# Changing an antibody Fv against a UPF0033 domain-containing protein

The target was a UPF0033 domain-containing protein from unclassified Nitrospirota.

Target sequence: MRLDVKPDATVDTRGTYCPMPIVLAKQAIEKLAEGSVLQVFSDDDGVLKDFPDWCARTGHEYLGTVEEDGEYRSLIRRR

Starting Fv, numbered sequentially along each chain: VH: EVQLVESGGVLVKPGGSLKLSCAASGFTFSNSKMSWVRQTPEKRLEWVATILASGRTAYYTDDVKGRFTVSRDNARNNLFLQMSHLRSEDTGIYYCSRDDKKIGPSFWGRGTTLTVSS VL: DIQMTQSPTSLSVSVGETVTITCRISENIYNNLAWYQQKEGKSPQLLVYAASNLEDGVPSRFSGSGSGTQYSLKINSLQSEDFGNYYCQHNVLPPYTFGGGTKVEIK

Backbone model:
Amino acid sequence: MRLDVKPDATVDTRGTYCPMPIVLAKQAIEKLAEGSVLQVFSDDDGVLKDFPDWCARTGHEYLGTVEEDGEYRSLIRRR
Amino acid sequence: EVQLVESGGVLVKPGGSLKLSCAASGFTFSNSKMSWVRQTPEKRLEWVATILASGRTAYYTDDVKGRFTVSRDNARNNLFLQMSHLRSEDTGIYYCSRDDKKIGPSFWGRGTTLTVSS
Amino acid sequence: DIQMTQSPTSLSVSVGETVTITCRISENIYNNLAWYQQKEGKSPQLLVYAASNLEDGVPSRFSGSGSGTQYSLKINSLQSEDFGNYYCQHNVLPPYTFGGGTKVEIK
Repeated sequence: MRLDVKPDATVDTRGTYCPMPIVLAKQAIEKLAEGSVLQVFSDDDGVLKDFPDWCARTGHEYLGTVEEDGEYRSLIRRR
Repeated sequence: EVQLVESGGVLVKPGGSLKLSCAASGFTFSNSKMSWVRQTPEKRLEWVATILASGRTAYYTDDVKGRFTVSRDNARNNLFLQMSHLRSEDTGIYYCSRDDKKIGPSFWGRGTTLTVSS
Repeated sequence: DIQMTQSPTSLSVSVGETVTITCRISENIYNNLAWYQQKEGKSPQLLVYAASNLEDGVPSRFSGSGSGTQYSLKINSLQSEDFGNYYCQHNVLPPYTFGGGTKVEIK
């Protein structure tokens, strides 16, 4: 399970509304070196679809999302 | 029918403490993000605090940080605002609201009035 | 913090007139803007969300428009029940700031 990977950076998007989780994640991952892992916190269940779709479009590697009580922690590797 | 009923607003002296309550019914409270918004005597609206559905994550406007704590009891459908070190500028009508995904405060209670005065 | 400037502060108008209220924001808020109406003695009520979506039950004479840093609420052919205070709010990220309000009153 690749969700045990230690993140190189974290962005908190909780309290935001669509499209902000993607906007903030994009801004953060663009600052990272290739191969780095970004952790994203959100409270929008739309990320379960939007992050995999965004990664497929951009070539970033979607490592997965863990849900706990309506909050989400996602890991994305910059490619 | 969605209902939000705030209570606990009274006259308090500066420096005092007070806990506001909001009783919720007519929706699944434990699934909803909830907020406190206040209205000043000049009729300005000010966002105060938001708490996520789980109750573990909350955000506050800067001038209440360290003085106010929002909390919730999902078993009893209650939202709370614990206030301390009250100032005259905290005077107003306090509304609780249900924040809907992608909308914000979509339903508002009737409000409870707090007066902070010597 | 994101700054909100709402104009005008007040309007004195007659039934049947068209009213436009403007909200200017210091940063792009990606259409995360709501409009509220508050009648005297009542709680605020949602009119428009996500810049242009009418809340269920709101008359079609209300419309929201705009993008980026500037948004407007328009009331076509104002009715007697439309007098009151109007507020914009961004909800893009905390703090969720409100505009200063616009009082719409009978001429």

All structures and shifts in binding were predicted by computation, and none was confirmed by measurement.

## 1. A to I at heavy-chain position 53

In predicted binding, the variant with A to I at heavy-chain position 53 was improved, and it became the reference. In CDR-H2, alanine had made no steady contact, whereas isoleucine lay against target loop residues D69 and G70. The larger, branched side chain may have fitted this surface better, even though heavy-chain R56 lost its hydrogen bond to the backbone of target E68.

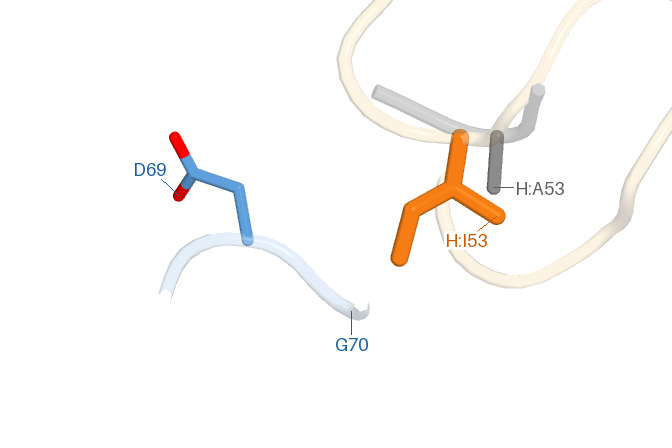
A to I at heavy-chain position 53, with the old side chain in gray, the new one in orange, and target D69 and G70 in blue. The close-ups each come from a single predicted structure, whose polar contacts are dashed; only those that persist from model to model count as bonds in the text.

## 2. T to I at heavy-chain position 57

Against the reference, T to I at heavy-chain position 57 ranked lower for predicted binding and was dropped. This CDR-H2 threonine had formed a hydrogen bond to target E71. Isoleucine, which has no hydroxyl, rested against target R14 instead, and heavy-chain L52 also lost contact with target E71. Nonpolar contact was apparently a poor substitute for the bond to the carboxylate.

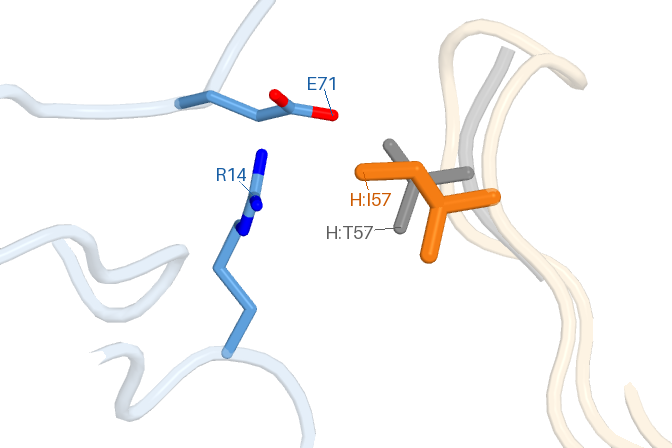
T to I at heavy-chain position 57, with target R14 and E71.

## 3. I to H at heavy-chain position 53

Changing I to H at heavy-chain position 53 was predicted to weaken binding, so isoleucine stayed. Histidine only grazed target D69 and G70, where isoleucine had sat closely, and its flat, polar ring may have suited the site less well. New hydrogen bonds from heavy-chain T57 to target R14 and from heavy-chain Y59 to target D12 did not offset the change.

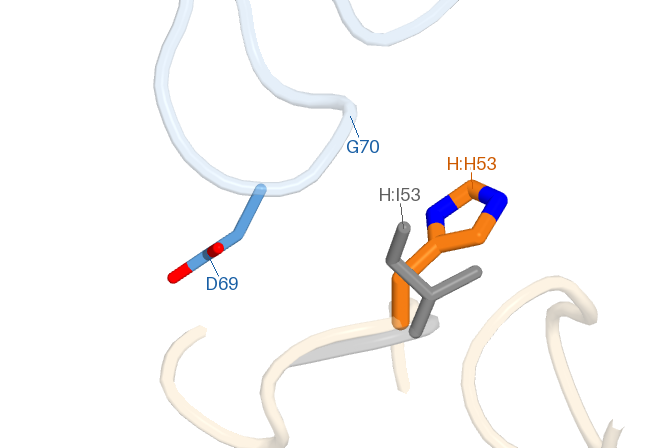
I to H at heavy-chain position 53, with target D69 and G70.

## 4. V to F at light-chain position 92

Modelled binding was severely impaired by V to F at light-chain position 92, and the variant was discarded. Both side chains met target M20 from CDR-L3, and heavy-chain T57 gained contact with target R14, so the contacts did not explain the drop. The ring may have been too bulky beside the target helix.

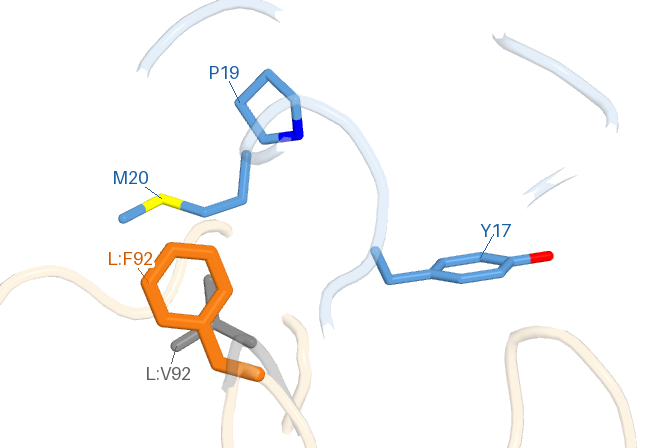
V to F at light-chain position 92, with target Y17, P19 and M20.

## 5. L to W at heavy-chain position 52

Compared with the reference, L to W at heavy-chain position 52 ranked far lower for computed binding and was not kept. Tryptophan retained leucine's contacts with target D43 and E71, reached target R14 and added a hydrogen bond to target D43. However, neighboring heavy-chain I53 lost contact with target G70, suggesting that the large ring disturbed the fit of CDR-H2.

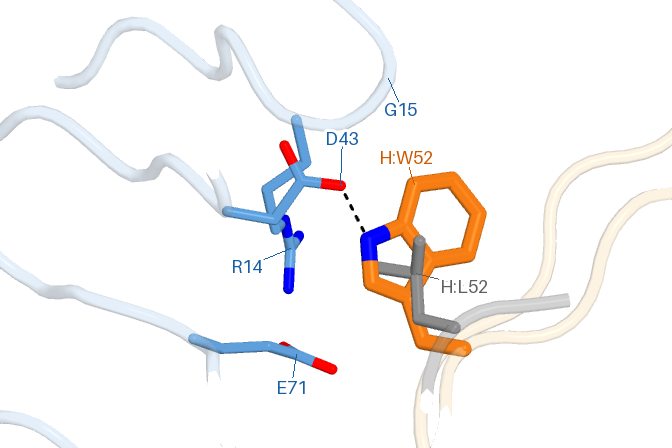
L to W at heavy-chain position 52, with target R14, G15, D43 and E71.

## 6. I to V at heavy-chain position 53

Changing I to V at heavy-chain position 53 left predicted binding about the same, and the reference kept isoleucine. Valine only brushed target D69 and G70, while heavy-chain T57 gained a hydrogen bond to target R14. Histidine had been similarly loose yet fared worse, so a branched aliphatic side chain may have mattered more than close contact.

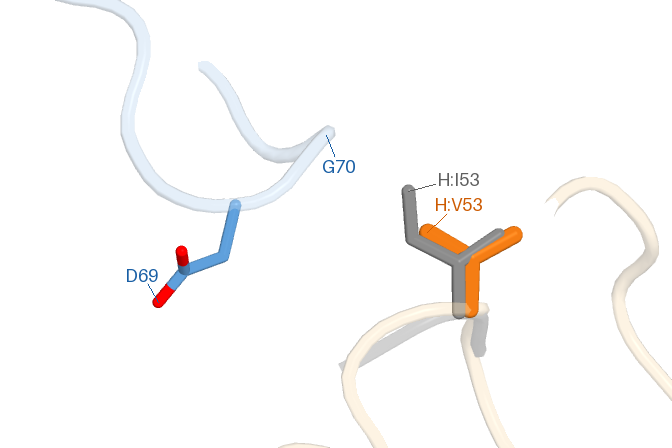
I to V at heavy-chain position 53, with target D69 and G70.

## 7. N to Y at light-chain position 91

Predicted binding improved with N to Y at light-chain position 91, and this variant became the reference. Both CDR-L3 residues lay against target Y17, but tyrosine probably offered that ring a broader, aromatic partner. The backbone of heavy-chain D100 also gained a hydrogen bond to target Y17, and heavy-chain T57 gained close contact and a hydrogen bond with target R14.

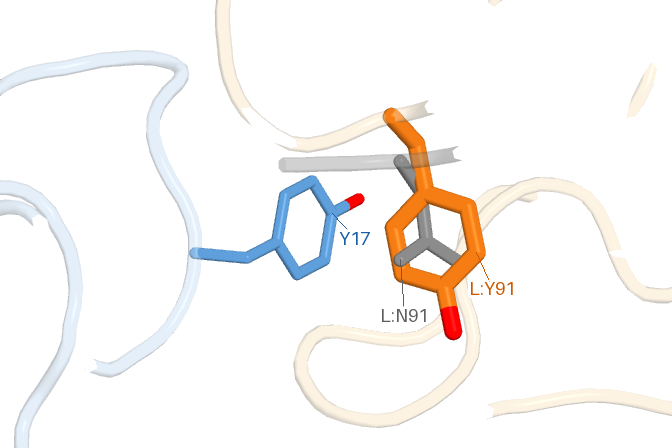
N to Y at light-chain position 91, with target Y17.

## 8. L to F at heavy-chain position 52 and Y to W at light-chain position 91

Set against the reference, the variant combining L to F at heavy-chain position 52 with Y to W at light-chain position 91 ranked far lower for predicted binding. Neither change was kept.

Phenylalanine added target G15 to leucine's contacts with target R14, D43 and E71, while tryptophan stayed against target Y17. Heavy-chain S54 gained contact with target D69 but lost its hydrogen bond to target E71. Heavy-chain T57 let go of target R14, and heavy-chain D99 gained a hydrogen bond to target Y17. Crowding in CDR-H2 would fit the earlier result at position 52, but neither change was tested alone.

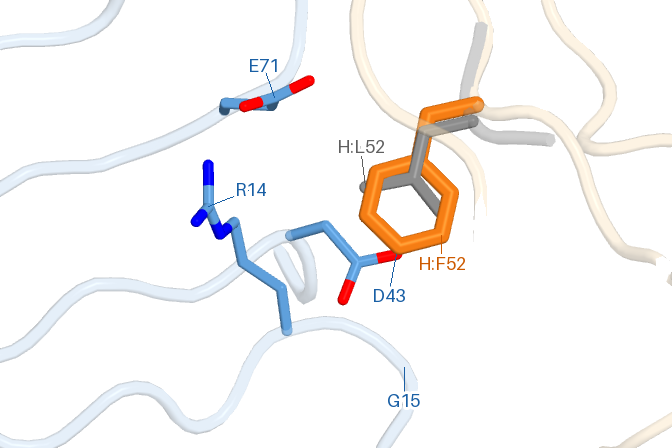
L to F at heavy-chain position 52, with target R14, G15, D43 and E71.

## 9. V to E at light-chain position 92

Changing V to E at light-chain position 92 greatly weakened modelled binding, so valine remained. Glutamate still met target M20, but valine's backbone-to-backbone hydrogen bond with target Y17 disappeared. So did the bond from the heavy-chain D100 backbone to target Y17 and the contact of light-chain L93 with target T16. Together with the phenylalanine result, this suggested that the site beside the methionine favored a compact, nonpolar residue.

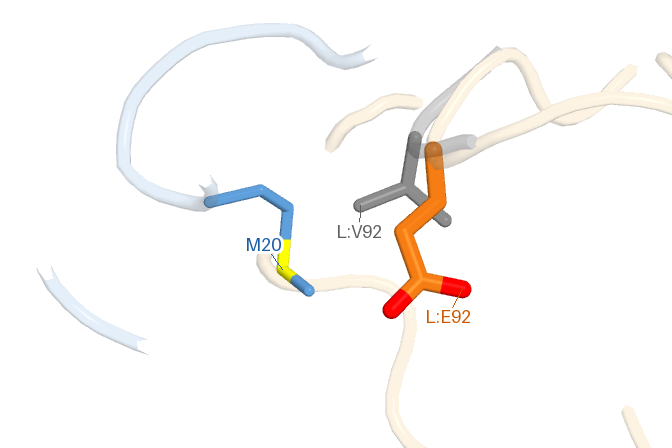
V to E at light-chain position 92, with target M20.

## 10. K to P at heavy-chain position 33 and S to G at heavy-chain position 54

In computed binding, the variant with K to P at heavy-chain position 33 and S to G at heavy-chain position 54 was improved, and it became the reference. In CDR-H1, proline gave up lysine's salt bridge to target D43 and made no steady contact. In CDR-H2, glycine gave up serine's hydrogen bond to target E71 and only skimmed target D69. Heavy-chain L52, I53 and T57 also lost close contact with target E71, D69 and R14, respectively.

In return, heavy-chain K101 settled against target Y17 and D43 and formed a hydrogen bond to the backbone of target T16. Its closer fit may have outweighed the losses, although neither change could be credited separately.

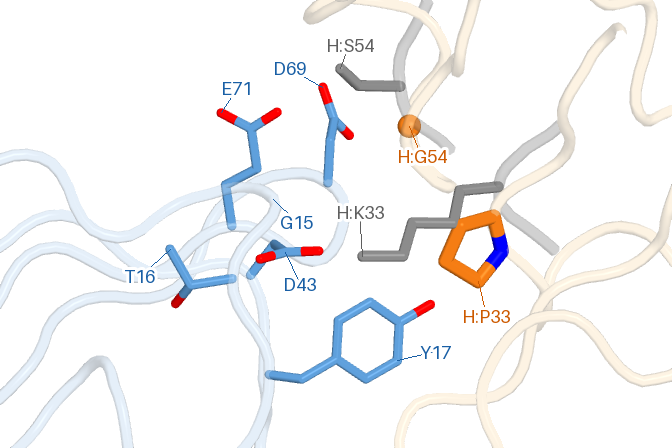
K to P at heavy-chain position 33 and S to G at heavy-chain position 54, with target G15, T16, Y17, D43, D69 and E71.

## 11. K to M at heavy-chain position 101

Relative to the reference, K to M at heavy-chain position 101 ranked far lower for predicted binding and was rejected. In CDR-H3, methionine still lay against target D43 and D44. It lacked lysine's salt bridge to target D43, hydrogen bond to the target T16 backbone and contact with target Y17. The heavy-chain D100 backbone gained a bond to target Y17, but this acidic patch appeared to need the positive charge.

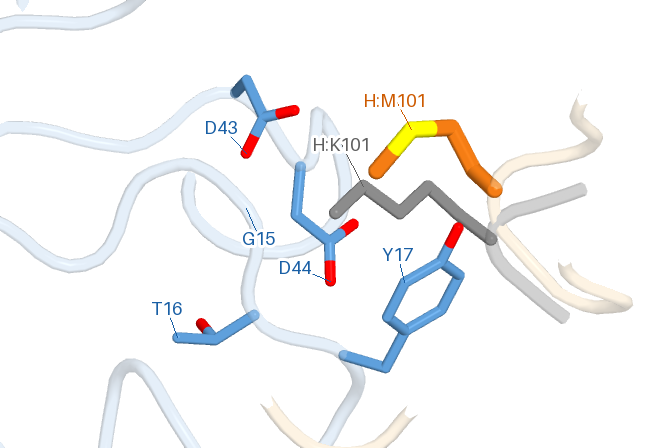
K to M at heavy-chain position 101, with target G15, T16, Y17, D43 and D44.

## 12. P to Y at light-chain position 94

Changing P to Y at light-chain position 94 weakened predicted binding, and proline was retained. Both residues sat against target G15, but heavy-chain Y59, heavy-chain K101 and light-chain N32 lost hydrogen bonds to the target backbone at R14, T16 and C18, respectively. Gains elsewhere, including bonds from heavy-chain Y59 to target D12 and the target R14 side chain, did not compensate. Proline's rigidity may have helped align CDR-L3 with this target loop.

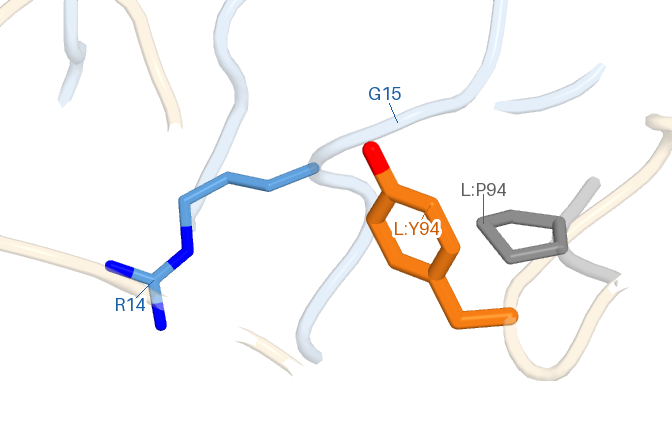
P to Y at light-chain position 94, with target R14 and G15.

## 13. S to A at heavy-chain position 32

Modelled binding was essentially unchanged by S to A at heavy-chain position 32, and the reference stood. Neither residue made steady contact with the target, so this CDR-H1 hydroxyl probably contributed little.

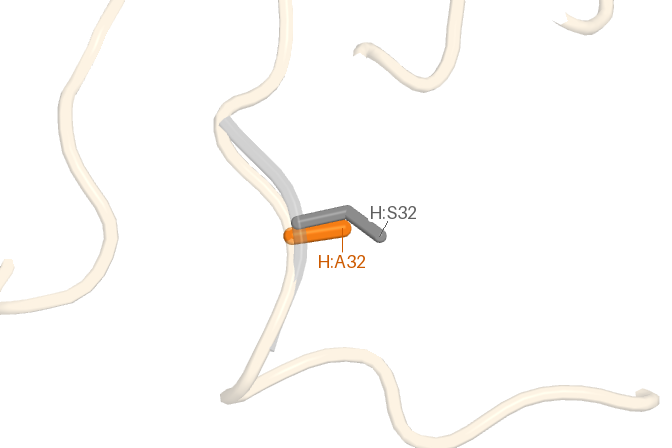
S to A at heavy-chain position 32, with no target residue near enough to draw.

## 14. E to A at light-chain position 55

The variant with E to A at light-chain position 55 ranked about level with the reference for predicted binding and was not adopted. This CDR-L2 position had no lasting target contact before or after, which may explain why losing its charge mattered little.

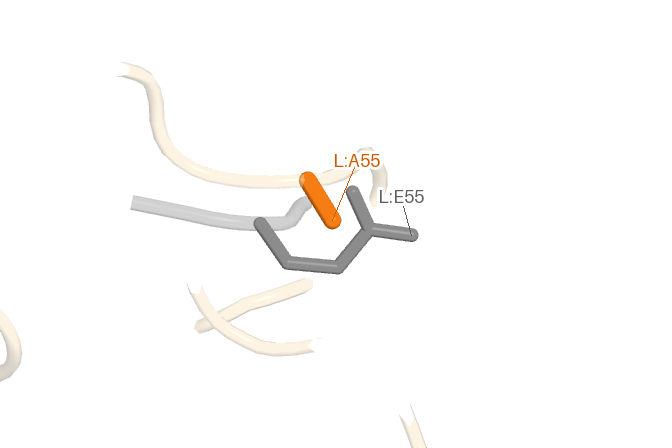
E to A at light-chain position 55, with no target residue within drawing range.

## 15. N to S at heavy-chain position 31

Changing N to S at heavy-chain position 31 left computed binding much as it was, so asparagine stayed. Neither polar side chain engaged the target steadily from this part of CDR-H1.

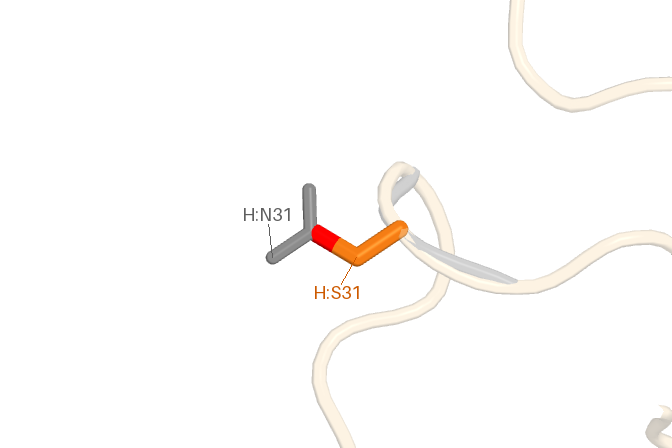
N to S at heavy-chain position 31, with no target residue close enough to show.

## 16. S to R at heavy-chain position 30

In predicted binding, the variant with S to R at heavy-chain position 30 was about unchanged, and it was not carried forward. Like serine, arginine found no steady target partner from CDR-H1. Added positive charge apparently offered little without an acidic residue to pair with.

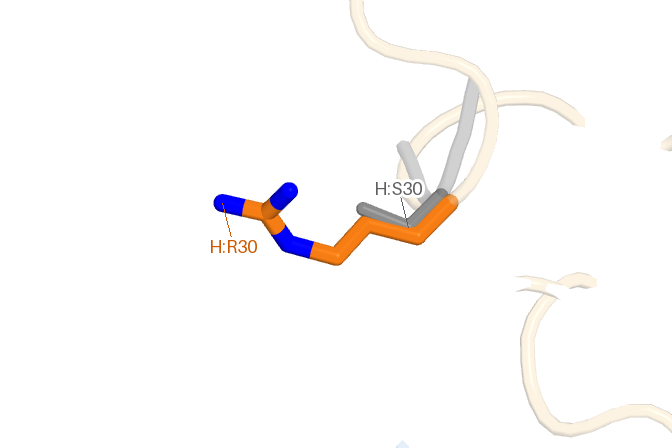
S to R at heavy-chain position 30, with no target residue near enough to draw.

## 17. G to Y at heavy-chain position 104

Against the reference, G to Y at heavy-chain position 104 ranked lower for modelled binding and was dropped. Tyrosine pressed against target Y17, which the CDR-H3 glycine had hardly reached, and heavy-chain L52 and I53 regained contact with target E71 and D69, respectively. However, heavy-chain Y59 lost its hydrogen bond to the target R14 backbone. That loss, or the loss of glycine's backbone freedom, may have outweighed the added contact.

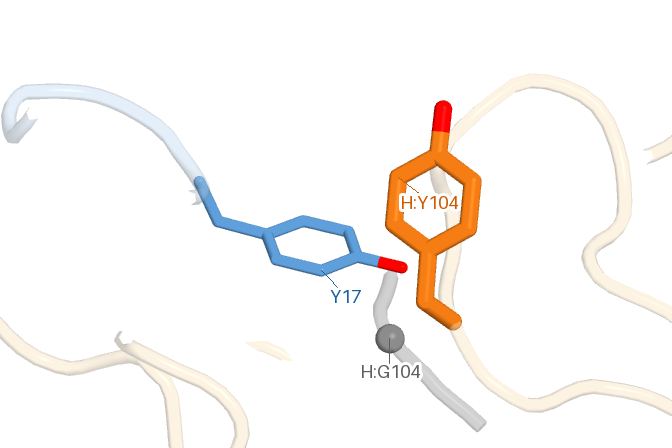
G to Y at heavy-chain position 104, with target Y17.

## 18. D to M at heavy-chain position 100

Changing D to M at heavy-chain position 100 was predicted to weaken binding, so aspartate remained. Both CDR-H3 residues made only glancing contact with target Y17, leaving no clear local explanation. Light-chain Y30 lost contact with target V23, which hinted at an indirect effect.

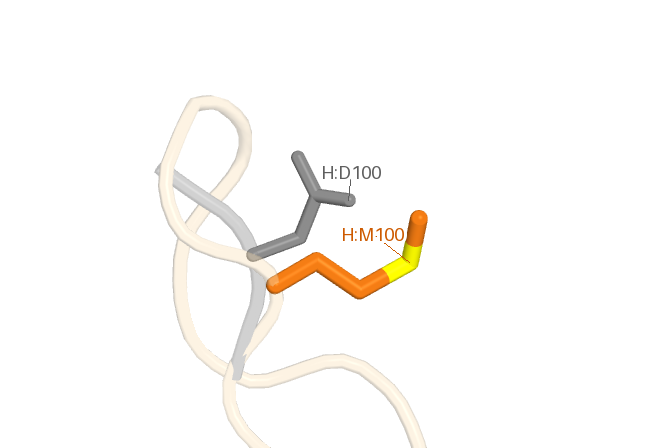
D to M at heavy-chain position 100, with no target residue close enough to show.

## The final design and what this target favored

The best design was variant 10, which ranked far above the start in predicted binding. It carried K to P at position 33, A to I at position 53 and S to G at position 54 in the heavy chain, along with N to Y at light-chain position 91.

Final sequence: VH: EVQLVESGGVLVKPGGSLKLSCAASGFTFSNSPMSWVRQTPEKRLEWVATILIGGRTAYYTDDVKGRFTVSRDNARNNLFLQMSHLRSEDTGIYYCSRDDKKIGPSFWGRGTTLTVSS VL: DIQMTQSPTSLSVSVGETVTITCRISENIYNNLAWYQQKEGKSPQLLVYAASNLEDGVPSRFSGSGSGTQYSLKINSLQSEDFGNYYCQHYVLPPYTFGGGTKVEIK

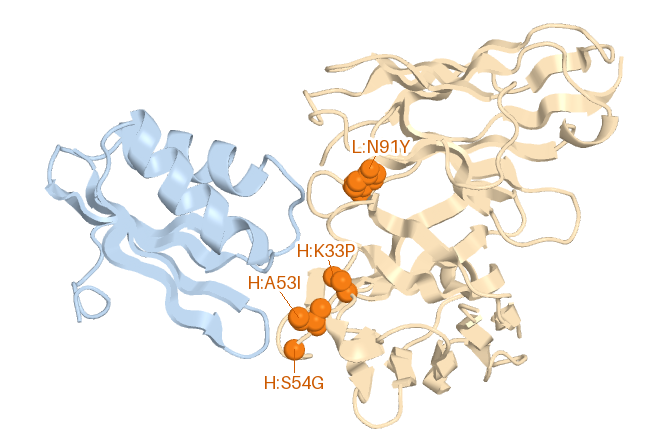
The final complex, with the target in pale blue, the binder in pale orange, and side chains that differ from the start as orange spheres.

The predictions favored a close fit along the target loop from R14 to C18. Heavy-chain Y59 and K101 and light-chain N32, V92 and Y96 formed hydrogen bonds to its backbone. On the light chain, the preferred residues were tyrosine at position 91 against target Y17, compact nonpolar valine at 92 against target M20, and proline at 94 against target G15. Light-chain Y30, which was never varied, covered target P19, M20 and V23.

On the heavy chain, the predictions favored positively charged lysine at position 101 beside target D43 and D44, and a hydroxyl at 57 for target E71. They also favored leucine at 52, isoleucine or valine at 53, and proline at 33 paired with glycine at 54. Heavy-chain R56, also never varied, formed salt bridges with target D69 and E71.

The predictions argued against large rings at heavy-chain positions 52 and 104 and light-chain positions 92 and 94, and against an acid at light-chain position 92. They also disfavored histidine at heavy-chain position 53 and nonpolar replacements for heavy-chain T57, D100 and K101. Extra contact alone was a poor guide, particularly when it came at the cost of hydrogen bonds to that target loop's backbone.